# Recognition of a bacterial histidine kinase by a minibinder

The target was a bacterial signal transduction histidine kinase, or possibly one domain of it. Its binding site combined an exposed β-strand edge with a largely hydrophobic surface between the sheet and a neighbouring helix.

Target sequence: MRVSGRTRDTGSAIEWGLVDETNGALEQLEPTVSVALFRIAQEAINNAVRHAAPLAIMVRLEADKEQLSIEISDDGTGLSKVRGRIGGGIDNMKTRARLISARFTTGPGPNNRGTAVRVVLPLAPNGQADVPN

Starting 74-residue minibinder: MSILEVIIDVYRENGYDVELVPYDGEENPIEYISKRNLNVIVKPTPEKEGDVIVATVYVDGKPVLDLILRRKKQ

Predicted starting complex, target first:
């Protein structure tokens, strides 16, 4: 195979940042809750990749004794300019969050650019999600 | 599952083949990253072959894995 130097296509290259400040709380979640959280993250990331034309995407996870949160933000076109943002993708994420008693919000990203998706999951006193039967 | 695995799955769903090339052999980079990585940067490598993107995964400033992204046929 031959390799030669090329300037990369900036339109197809995304820089990712992943910051995990949950101190192990994410790994202690019940599997059903964990799967739901990761499906929401996957949908949010897909929306950013497919529709926002971002140069960068950040995924930030945080936890304390009362809650665990996941935030996915991008520096792309933002919700007001994304075709299909009113459609099924955001509604699906909101529904998944409700099933695990998590709060779901969307808004502009840092510096009022792009989109941020945030999911906040309440934790029971033992660090488990408080999921109703 | 880890957020890196989610990113890889998203690339595959969007028309990329993704090959994982670990730095320094004997490591299991997905398992290493999944255990407790507080700062992971995935940075595309500039000046690569036109149809191929190399995205280097850094964990706490150290490169641990290259993702070789190849666009599938149209």
């Amino acid at each position: 195979m031959r390799v030669s130097g090329r300037t990369r296509d900036t339109g197809s290259a995304i820089e990712w940042g992943l910051v995990d400040e949950t101190n192990g709380a994410l790994e202690q979640l019940e599997p059903t809750v964990s799967v739901a959280l990761f499906r929401i993250a996957q949908e949010a990331i897909n929306n950013a990749v497919r529709h926002a034309a971002p140069l960068a995407i950040m995924v930030r996870l945080e936890a304390d004794k009362e809650q665990l949160s996941i935030e996915i933000s991008d520096d792309g076109t933002g919700l007001s300019k994304v075709r299909g943002r009113i459609g099924g993708g955001i509604d699906n994420m909101k529904t998944r969050a409700r099933l695990i008693s998590a709060r779901f919000t969307t808004g502009p990203g840092p510096n009022n650019r792009g989109t941020a998706v945030r999911v906040v999951l309440p934790l029971a006193p033992n660090g488990q999600a408080d999921v109703p039967n | 599952m880890s957020i890196l695995e989610v990113i890889i799955d998203v690339y595959r769903e969007n028309g990329y083949d993704v090959e994982l090339v670990p730095y320094d052999g004997e490591e299991n980079p997905i398992e290493y990253i999944s255990k407790r990585n507080l700062n992971v940067i995935v940075k595309p490598t500039p000046e690569k072959e036109g149809d191929v993107i190399v995205a280097t995964v850094y964990v706490d400033g150290k490169p641990v894995l290259d993702l070789i992204l190849r666009r599938k046929k149209q």

All structures and binding effects described here were predicted by a model, and experiments might show something different.

In the starting complex, the binder's first helix laid Ile3, Ile7, Val10 and Tyr11 across a target surface that included Trp16, Leu18, Phe38 and Ile45. Its second strand and the preceding loop extended the target's sheet, with Leu38, Val40 and Val42 forming backbone hydrogen bonds to target Asp20, Leu18 and Trp16, respectively. Each candidate was made from, and compared with, the best design so far, called the baseline.

## Candidate 1: Lys43Leu

The predicted effect of Lys43Leu was negative, and the change was dropped. Both side chains lay against target Glu15 from the binder's second strand, but leucine removed a positive charge that may have complemented this acid. Binder Leu38 also lost its backbone bond to target Asp20.

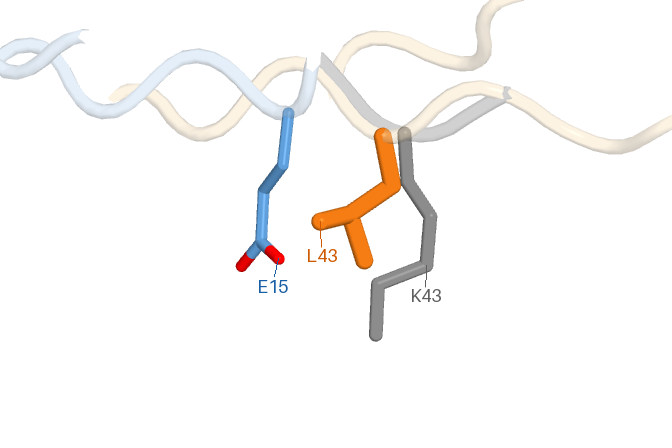
Lys43Leu beside target Glu15, with the old side chain gray, the new one orange and target residues blue. Only one of the repeated predictions is pictured each time, with dashes for its possible hydrogen bonds; a bond that most other predictions lack is treated as absent in the text.

## Candidate 2: Glu13Asn

Glu13Asn left predicted affinity about the same and was not kept. The helix glutamate had hydrogen-bonded to target Gln42 and Asn46, whereas the shorter asparagine only grazed Gln42. Those bonds apparently contributed little, as is common where water competes for polar groups.

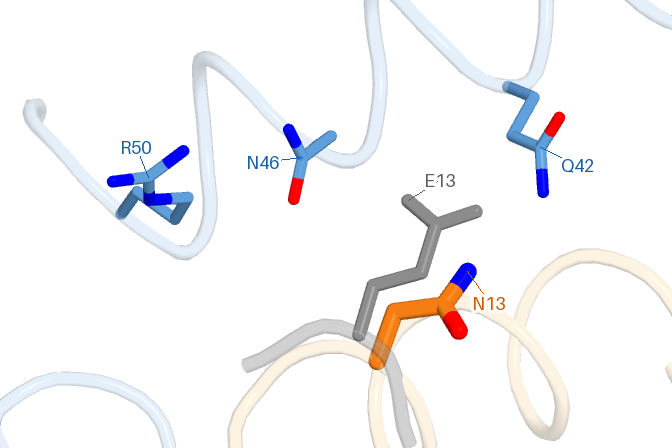
Glu13Asn near target Gln42, Asn46 and Arg50.

## Candidate 3: Leu4His/Ile7Val

With Leu4His/Ile7Val, the modelled interface deteriorated sharply, so the baseline stood. In the binder helix, the smaller Val7 still reached target Trp16 but no longer Leu18, which His4 now met. A polar ring may have covered that leucine poorly, although the changes were not tested separately.

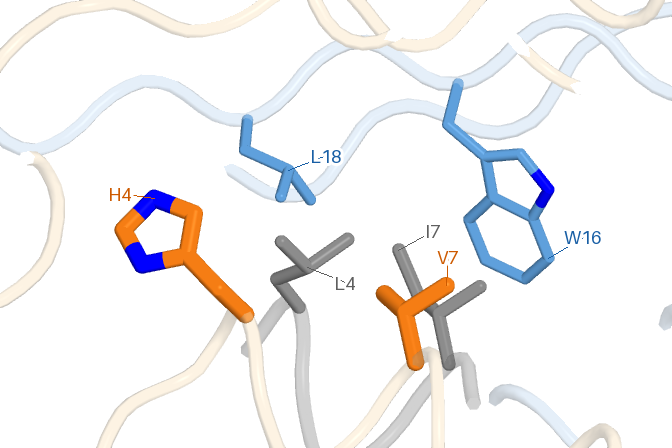
Leu4His/Ile7Val with target Trp16 and Leu18.

## Candidate 4: Ser2Met/Pro44Lys/Ile53Val

Ser2Met/Pro44Lys/Ile53Val was a poorer predicted binder and was set aside. Met2 gained contact with target Phe38, but in the binder's strands, Lys44 lacked the proline's contact with target Glu15 and Val53 drew back from target Ser12. The whole binder also moved, and no single change could be blamed.

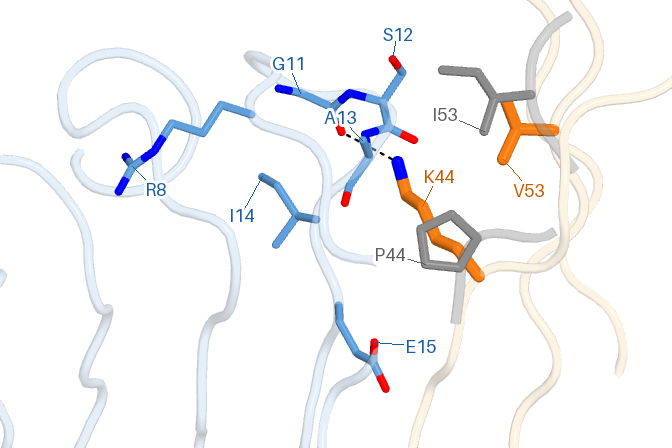
Pro44Lys/Ile53Val near target Ser12, Ala13, Ile14 and Glu15.

## Candidate 5: Val10Met

Predicted affinity decreased with Val10Met, which was discarded. Valine had fitted against Ile45, Asn46 and Val49 of the target helix, and methionine exchanged Asn46 for Trp16. Meanwhile binder Tyr11 stopped packing against target Trp16, and binder Asn14 lost target Asn46 and Arg50. The longer side chain probably displaced its neighbours.

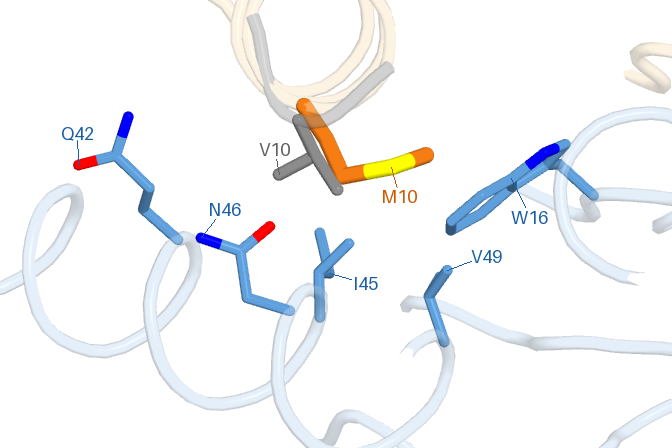
Val10Met among target Trp16, Gln42, Ile45, Asn46 and Val49.

## Candidate 6: Ser2Tyr

Ser2Tyr had a negative predicted effect and was not retained. The serine, just ahead of the binder helix, had brushed target Phe38, but tyrosine found no lasting partner despite the nearby aromatic ring. Binder Ile7 also lost contact with target Leu18, a possible source of the penalty.

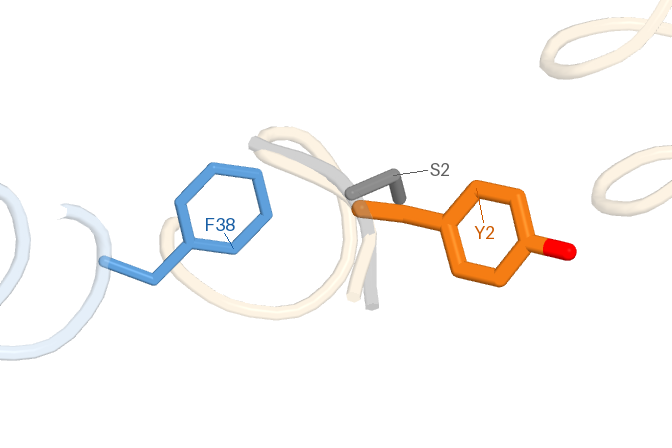
Ser2Tyr near target Phe38.

## Candidate 7: Tyr11Val/Lys48Trp

The modelled interface deteriorated with Tyr11Val/Lys48Trp, and neither change was kept. Tyr11 had both packed against and hydrogen-bonded to target Trp16, and valine did neither. Trp48 reached target Ser4 and Gly5 from a previously unengaged strand position, but this apparently did not compensate.

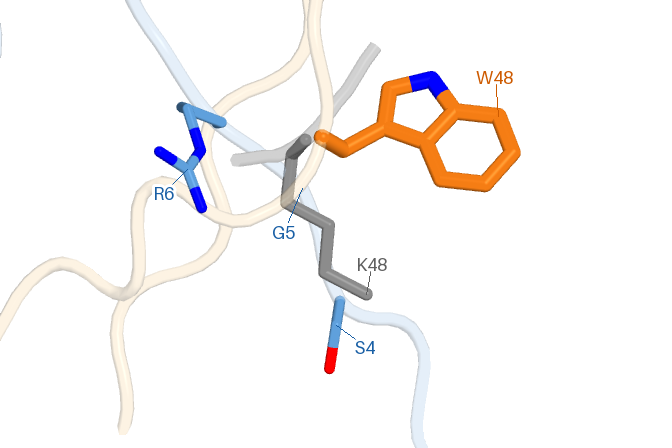
Lys48Trp beside target Ser4, Gly5 and Arg6.

## Candidate 8: Leu4Asp/Lys43Trp/Glu49Leu

Leu4Asp/Lys43Trp/Glu49Leu was a much poorer predicted binder and was rejected. It could not be placed reliably on the target, so its contacts could not explain the result. A new charge near target Leu18 and the loss of lysine beside target Glu15 were plausible liabilities.

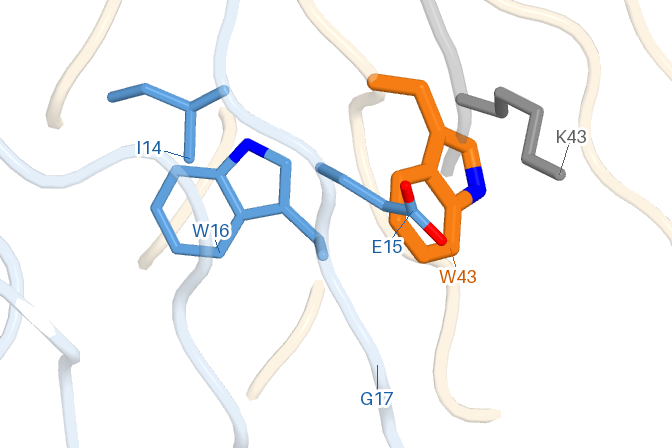
Lys43Trp, superimposed on the earlier design's pose, with target Ile14, Glu15, Trp16 and Gly17.

## Candidate 9: Leu20Val/Asn37Lys/Leu38Ser

Predicted affinity increased with Leu20Val/Asn37Lys/Leu38Ser, which became the baseline. In the loop before the second strand, Asn37 had only skimmed target Asp20, whereas the longer Lys37 hydrogen-bonded to target Asn23. Ser38 gave up the leucine's packing and backbone bond with Asp20, and binder position 20 stayed outside the interface. A more polar loop may have suited this polar patch, but no change was isolated.

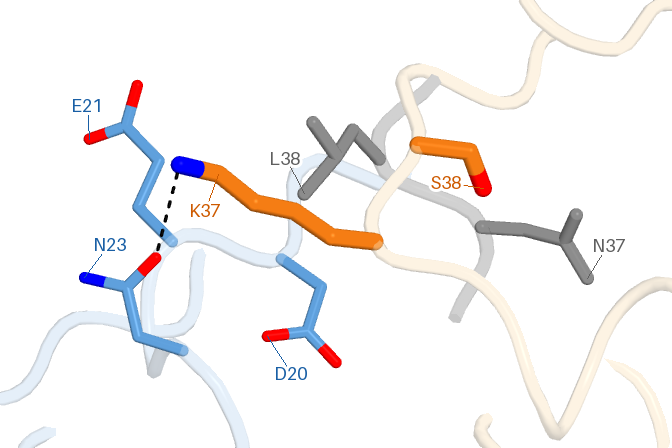
Asn37Lys/Leu38Ser near target Asp20, Glu21 and Asn23.

## Candidate 10: Pro46Ala

Pro46Ala improved the modelled interface and was carried forward. Neither residue made lasting contact with the target, although binder Ile53 gained target Ala13 and binder Lys37 lost its bond to Asn23. The contacts did not clearly explain the gain. Removing proline may have let the second strand settle more favourably.

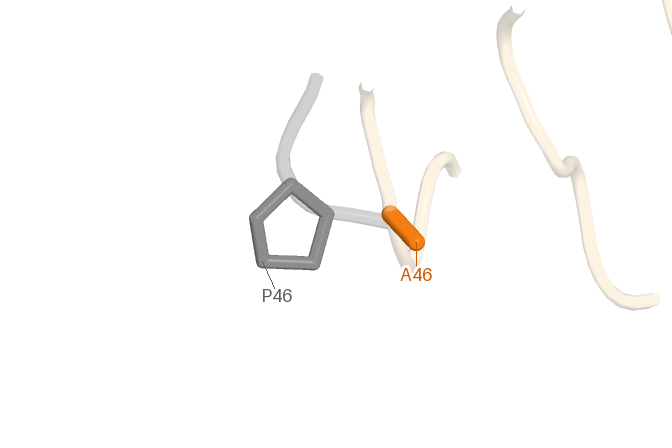
Pro46Ala, with no target residue close enough to show.

## Candidate 11: Asp24Glu

The predicted effect of Asp24Glu was neutral, and the baseline remained. This binder loop position kept its charge and engaged the target with neither side chain.

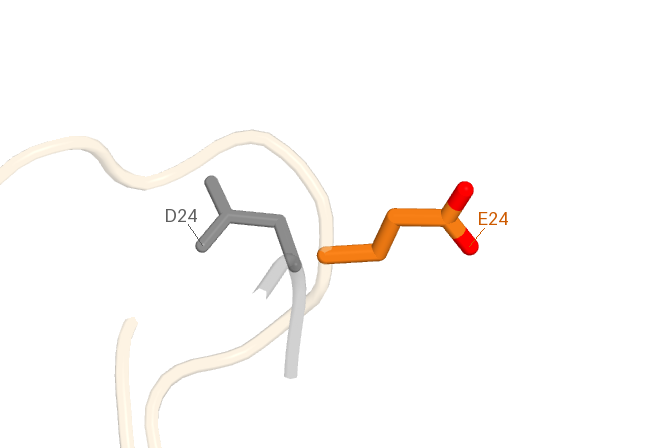
Asp24Glu, with no target residue in range.

## Candidate 12: Ile7Met/Asp9Glu/Glu13Gln

Predicted affinity held roughly steady with Ile7Met/Asp9Glu/Glu13Gln, which was not adopted. Met7 kept target Trp16 but lost Leu18, which binder Leu4 now covered, while position 9 remained at the fringe of target Gln42. Gln13 surrendered the glutamate's hydrogen bond to Gln42 and the salt bridge it made to target Arg50 in this baseline, again suggesting that these polar contacts were dispensable.

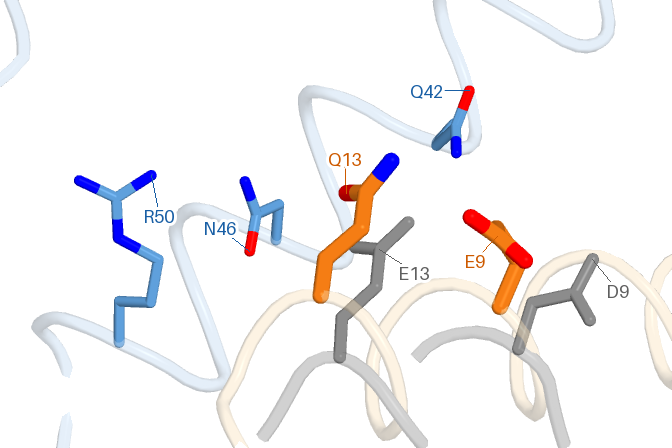
Asp9Glu/Glu13Gln near target Gln42, Asn46 and Arg50.

## Candidate 13: Tyr11Trp/Val40Ile/Lys43Ser

Tyr11Trp/Val40Ile/Lys43Ser had a strongly negative predicted effect and was discarded. Trp11 rested against target Trp16 without the tyrosine's hydrogen bond, and Ser43 no longer reached target Glu15. As the binder shifted, its positions 40 and 42 lost their backbone bonds to target Leu18 and Trp16. Disturbing helix and strand together probably made the loss so large.

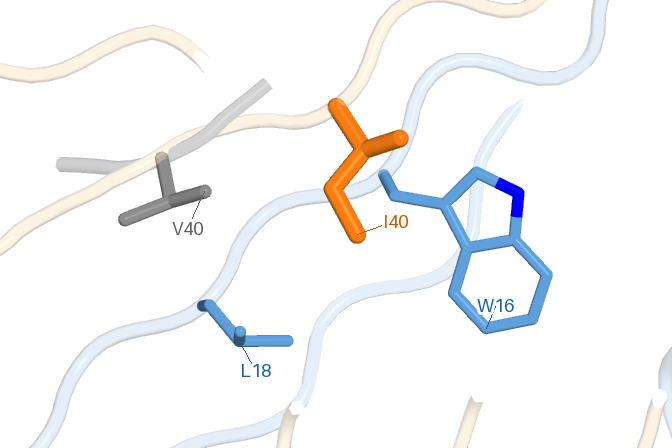
Val40Ile with target Trp16 and Leu18, the old binder superimposed on the new pose.

## Candidate 14: Pro44Leu/Ala55Leu

Pro44Leu/Ala55Leu was a better predicted binder and became the baseline. Pro44 had rested on target Ala13, Ile14 and Glu15, whereas Leu44 packed against target Trp16 and paired with its backbone. In the third strand, Leu55 lightly touched target Ile14 and Trp16, which alanine had not reached.

The strand pairing slid by two residues. Binder Val42 moved from target Trp16 to Leu18, and Val40 from Leu18 to Asp20, while binder Ser38 engaged target Asn23 and Gly24. Proline lacks a backbone amide hydrogen, so its replacement plausibly allowed the new register, although Leu55 may also have contributed.

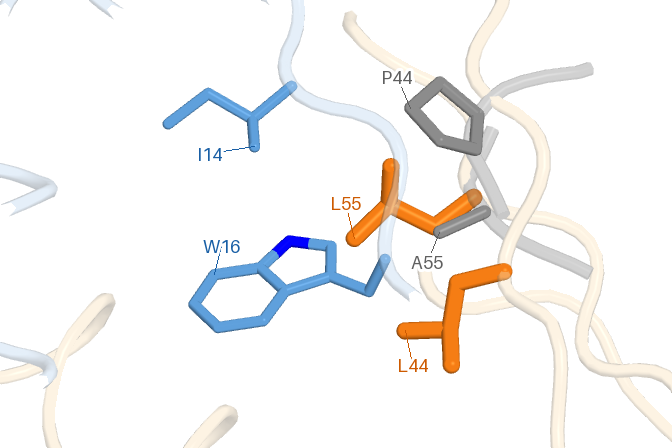
Pro44Leu/Ala55Leu with target Ile14 and Trp16, the old binder superimposed on the new pose.

## Candidate 15: Ile7Trp/Ile41Val/Asp66Tyr

Predicted affinity decreased steeply with Ile7Trp/Ile41Val/Asp66Tyr, and the baseline was retained. Trp7 replaced isoleucine's packing against target Trp16 with glancing contacts, and binder Tyr11 left Trp16 for target Pro54. Val41 still met target Val19, and position 66 remained outside the interface. The bulky indole was the likeliest cause, perhaps levering the helix out of place.

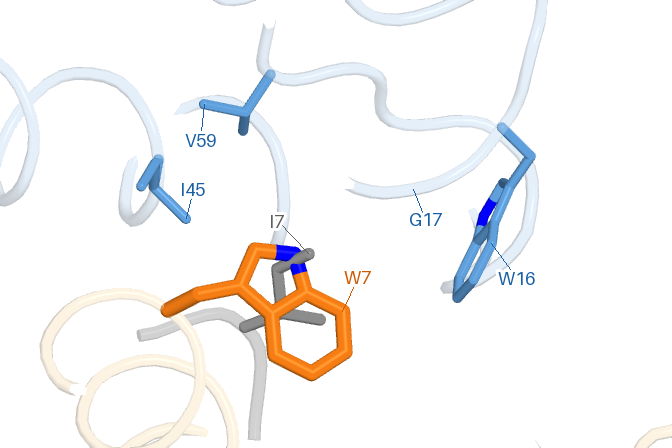
Ile7Trp among target Trp16, Gly17, Ile45 and Val59.

## Candidate 16: Ile41Phe

Ile41Phe was about as good a predicted binder as the baseline and was not kept. Either hydrophobic side chain lay against target Val19 from the second strand. Nearby, binder residues 37 to 39 traded contacts with the target without evident net benefit.

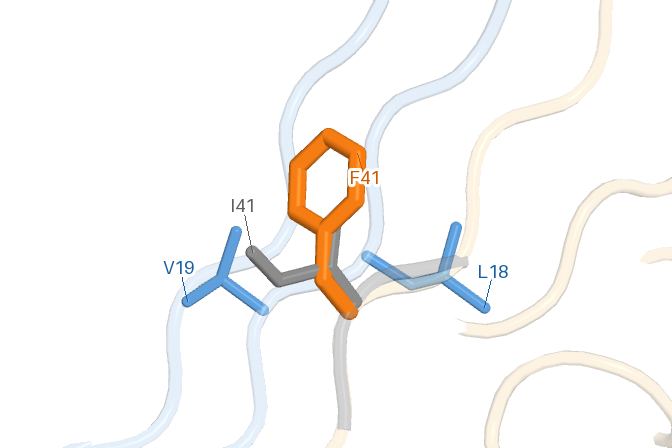
Ile41Phe beside target Leu18 and Val19.

## Candidate 17: Tyr11Leu

With Tyr11Leu, the modelled interface deteriorated greatly, so tyrosine stayed. Leucine still touched target Trp16 but could not hydrogen-bond to it. The binder shifted, and its distant Ser38 and Asn39 lost bonds to target Gly24 and Asp20. This isolated change suggested that tyrosine's ring, hydroxyl or both helped position the whole binder.

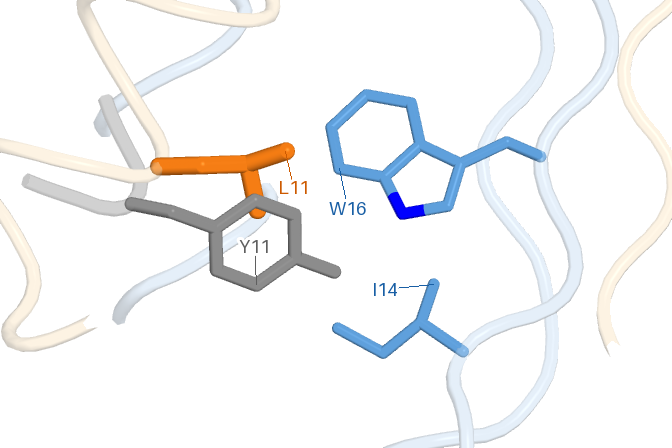
Tyr11Leu near target Ile14 and Trp16.

## Candidate 18: Ile41Val/Ala46His

Ile41Val/Ala46His gave a far poorer predicted binder and was dropped. In the baseline's register, Ala46 sat against target Ala13 and bonded through its backbone to target Glu15. Histidine kept neither contact, and Val41 left target Val19 as the binder moved. Crowding at position 46 was plausible, but Ile41Val had also appeared in candidate 15 and could have contributed to both losses.

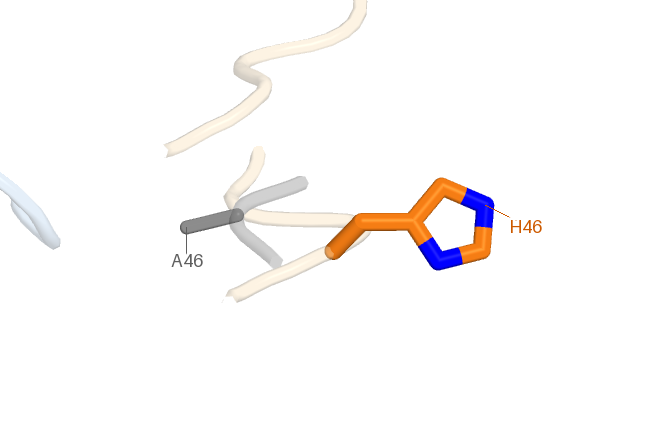
Ala46His, the old binder superimposed on the new pose, with no target residue in range.

## Candidate 19: Val42Ser/Ile53Val

The predicted effect of Val42Ser/Ile53Val was negative, leaving the baseline in place. Ser42 preserved the backbone bond and packing with target Leu18, and Val53 still met target Ala13, so the contacts did not explain the loss. Less buried nonpolar surface or serine's weaker preference for strands may have mattered.

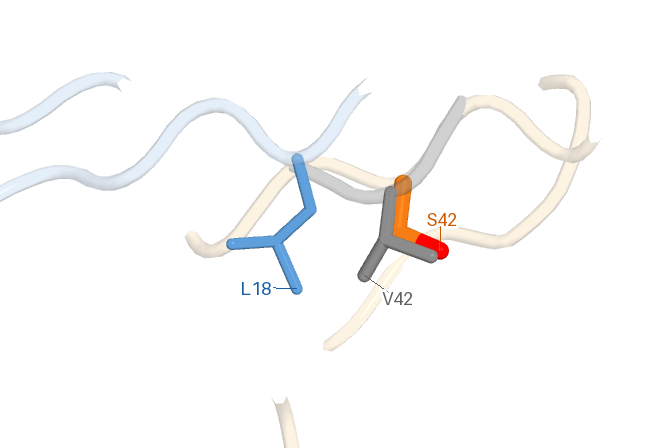
Val42Ser beside target Leu18.

## The resulting design

Candidate 14 was the best design overall, carrying Leu20Val/Asn37Lys/Leu38Ser/Pro44Leu/Pro46Ala/Ala55Leu. It was a far better predicted binder than the starting design, and its interface was modelled with confidence.

Final sequence: MSILEVIIDVYRENGYDVEVVPYDGEENPIEYISKRKSNVIVKLTAEKEGDVIVLTVYVDGKPVLDLILRRKKQ

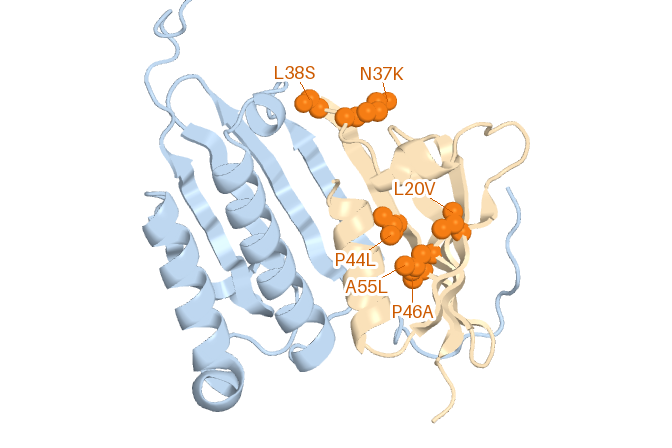
The final complex, with the target pale blue, the binder pale orange and side chains that differ from the start as orange spheres.

## What the predictions favoured

The predictions favoured a binder that engaged target Trp16 from both a helix and a strand. In the helix, medium-sized aliphatic residues (Ile3, Ile7 and Val10) covered the hydrophobic surface, while Tyr11 supplied aromatic packing and a hydrogen bond. Every candidate that replaced Tyr11 fared worse, as did methionine at position 10 and both candidates with a large residue at position 2. Within combined changes, position 7 tolerated methionine, whereas valine and tryptophan accompanied large losses. Position 13 accepted neutral amides.

Along the strand, the favoured arrangement paired binder Val40, Val42 and Leu44 with the backbone of target Asp20, Leu18 and Trp16. It was supported by isoleucine or phenylalanine at position 41, a small alanine at 46, and polar Arg36, Ser38 and Asn39 facing the target around Asp20 and Asn23. The predictions argued against proline at position 46 and, less certainly because other changes came with them, against proline at 44, serine at 42 and histidine at 46.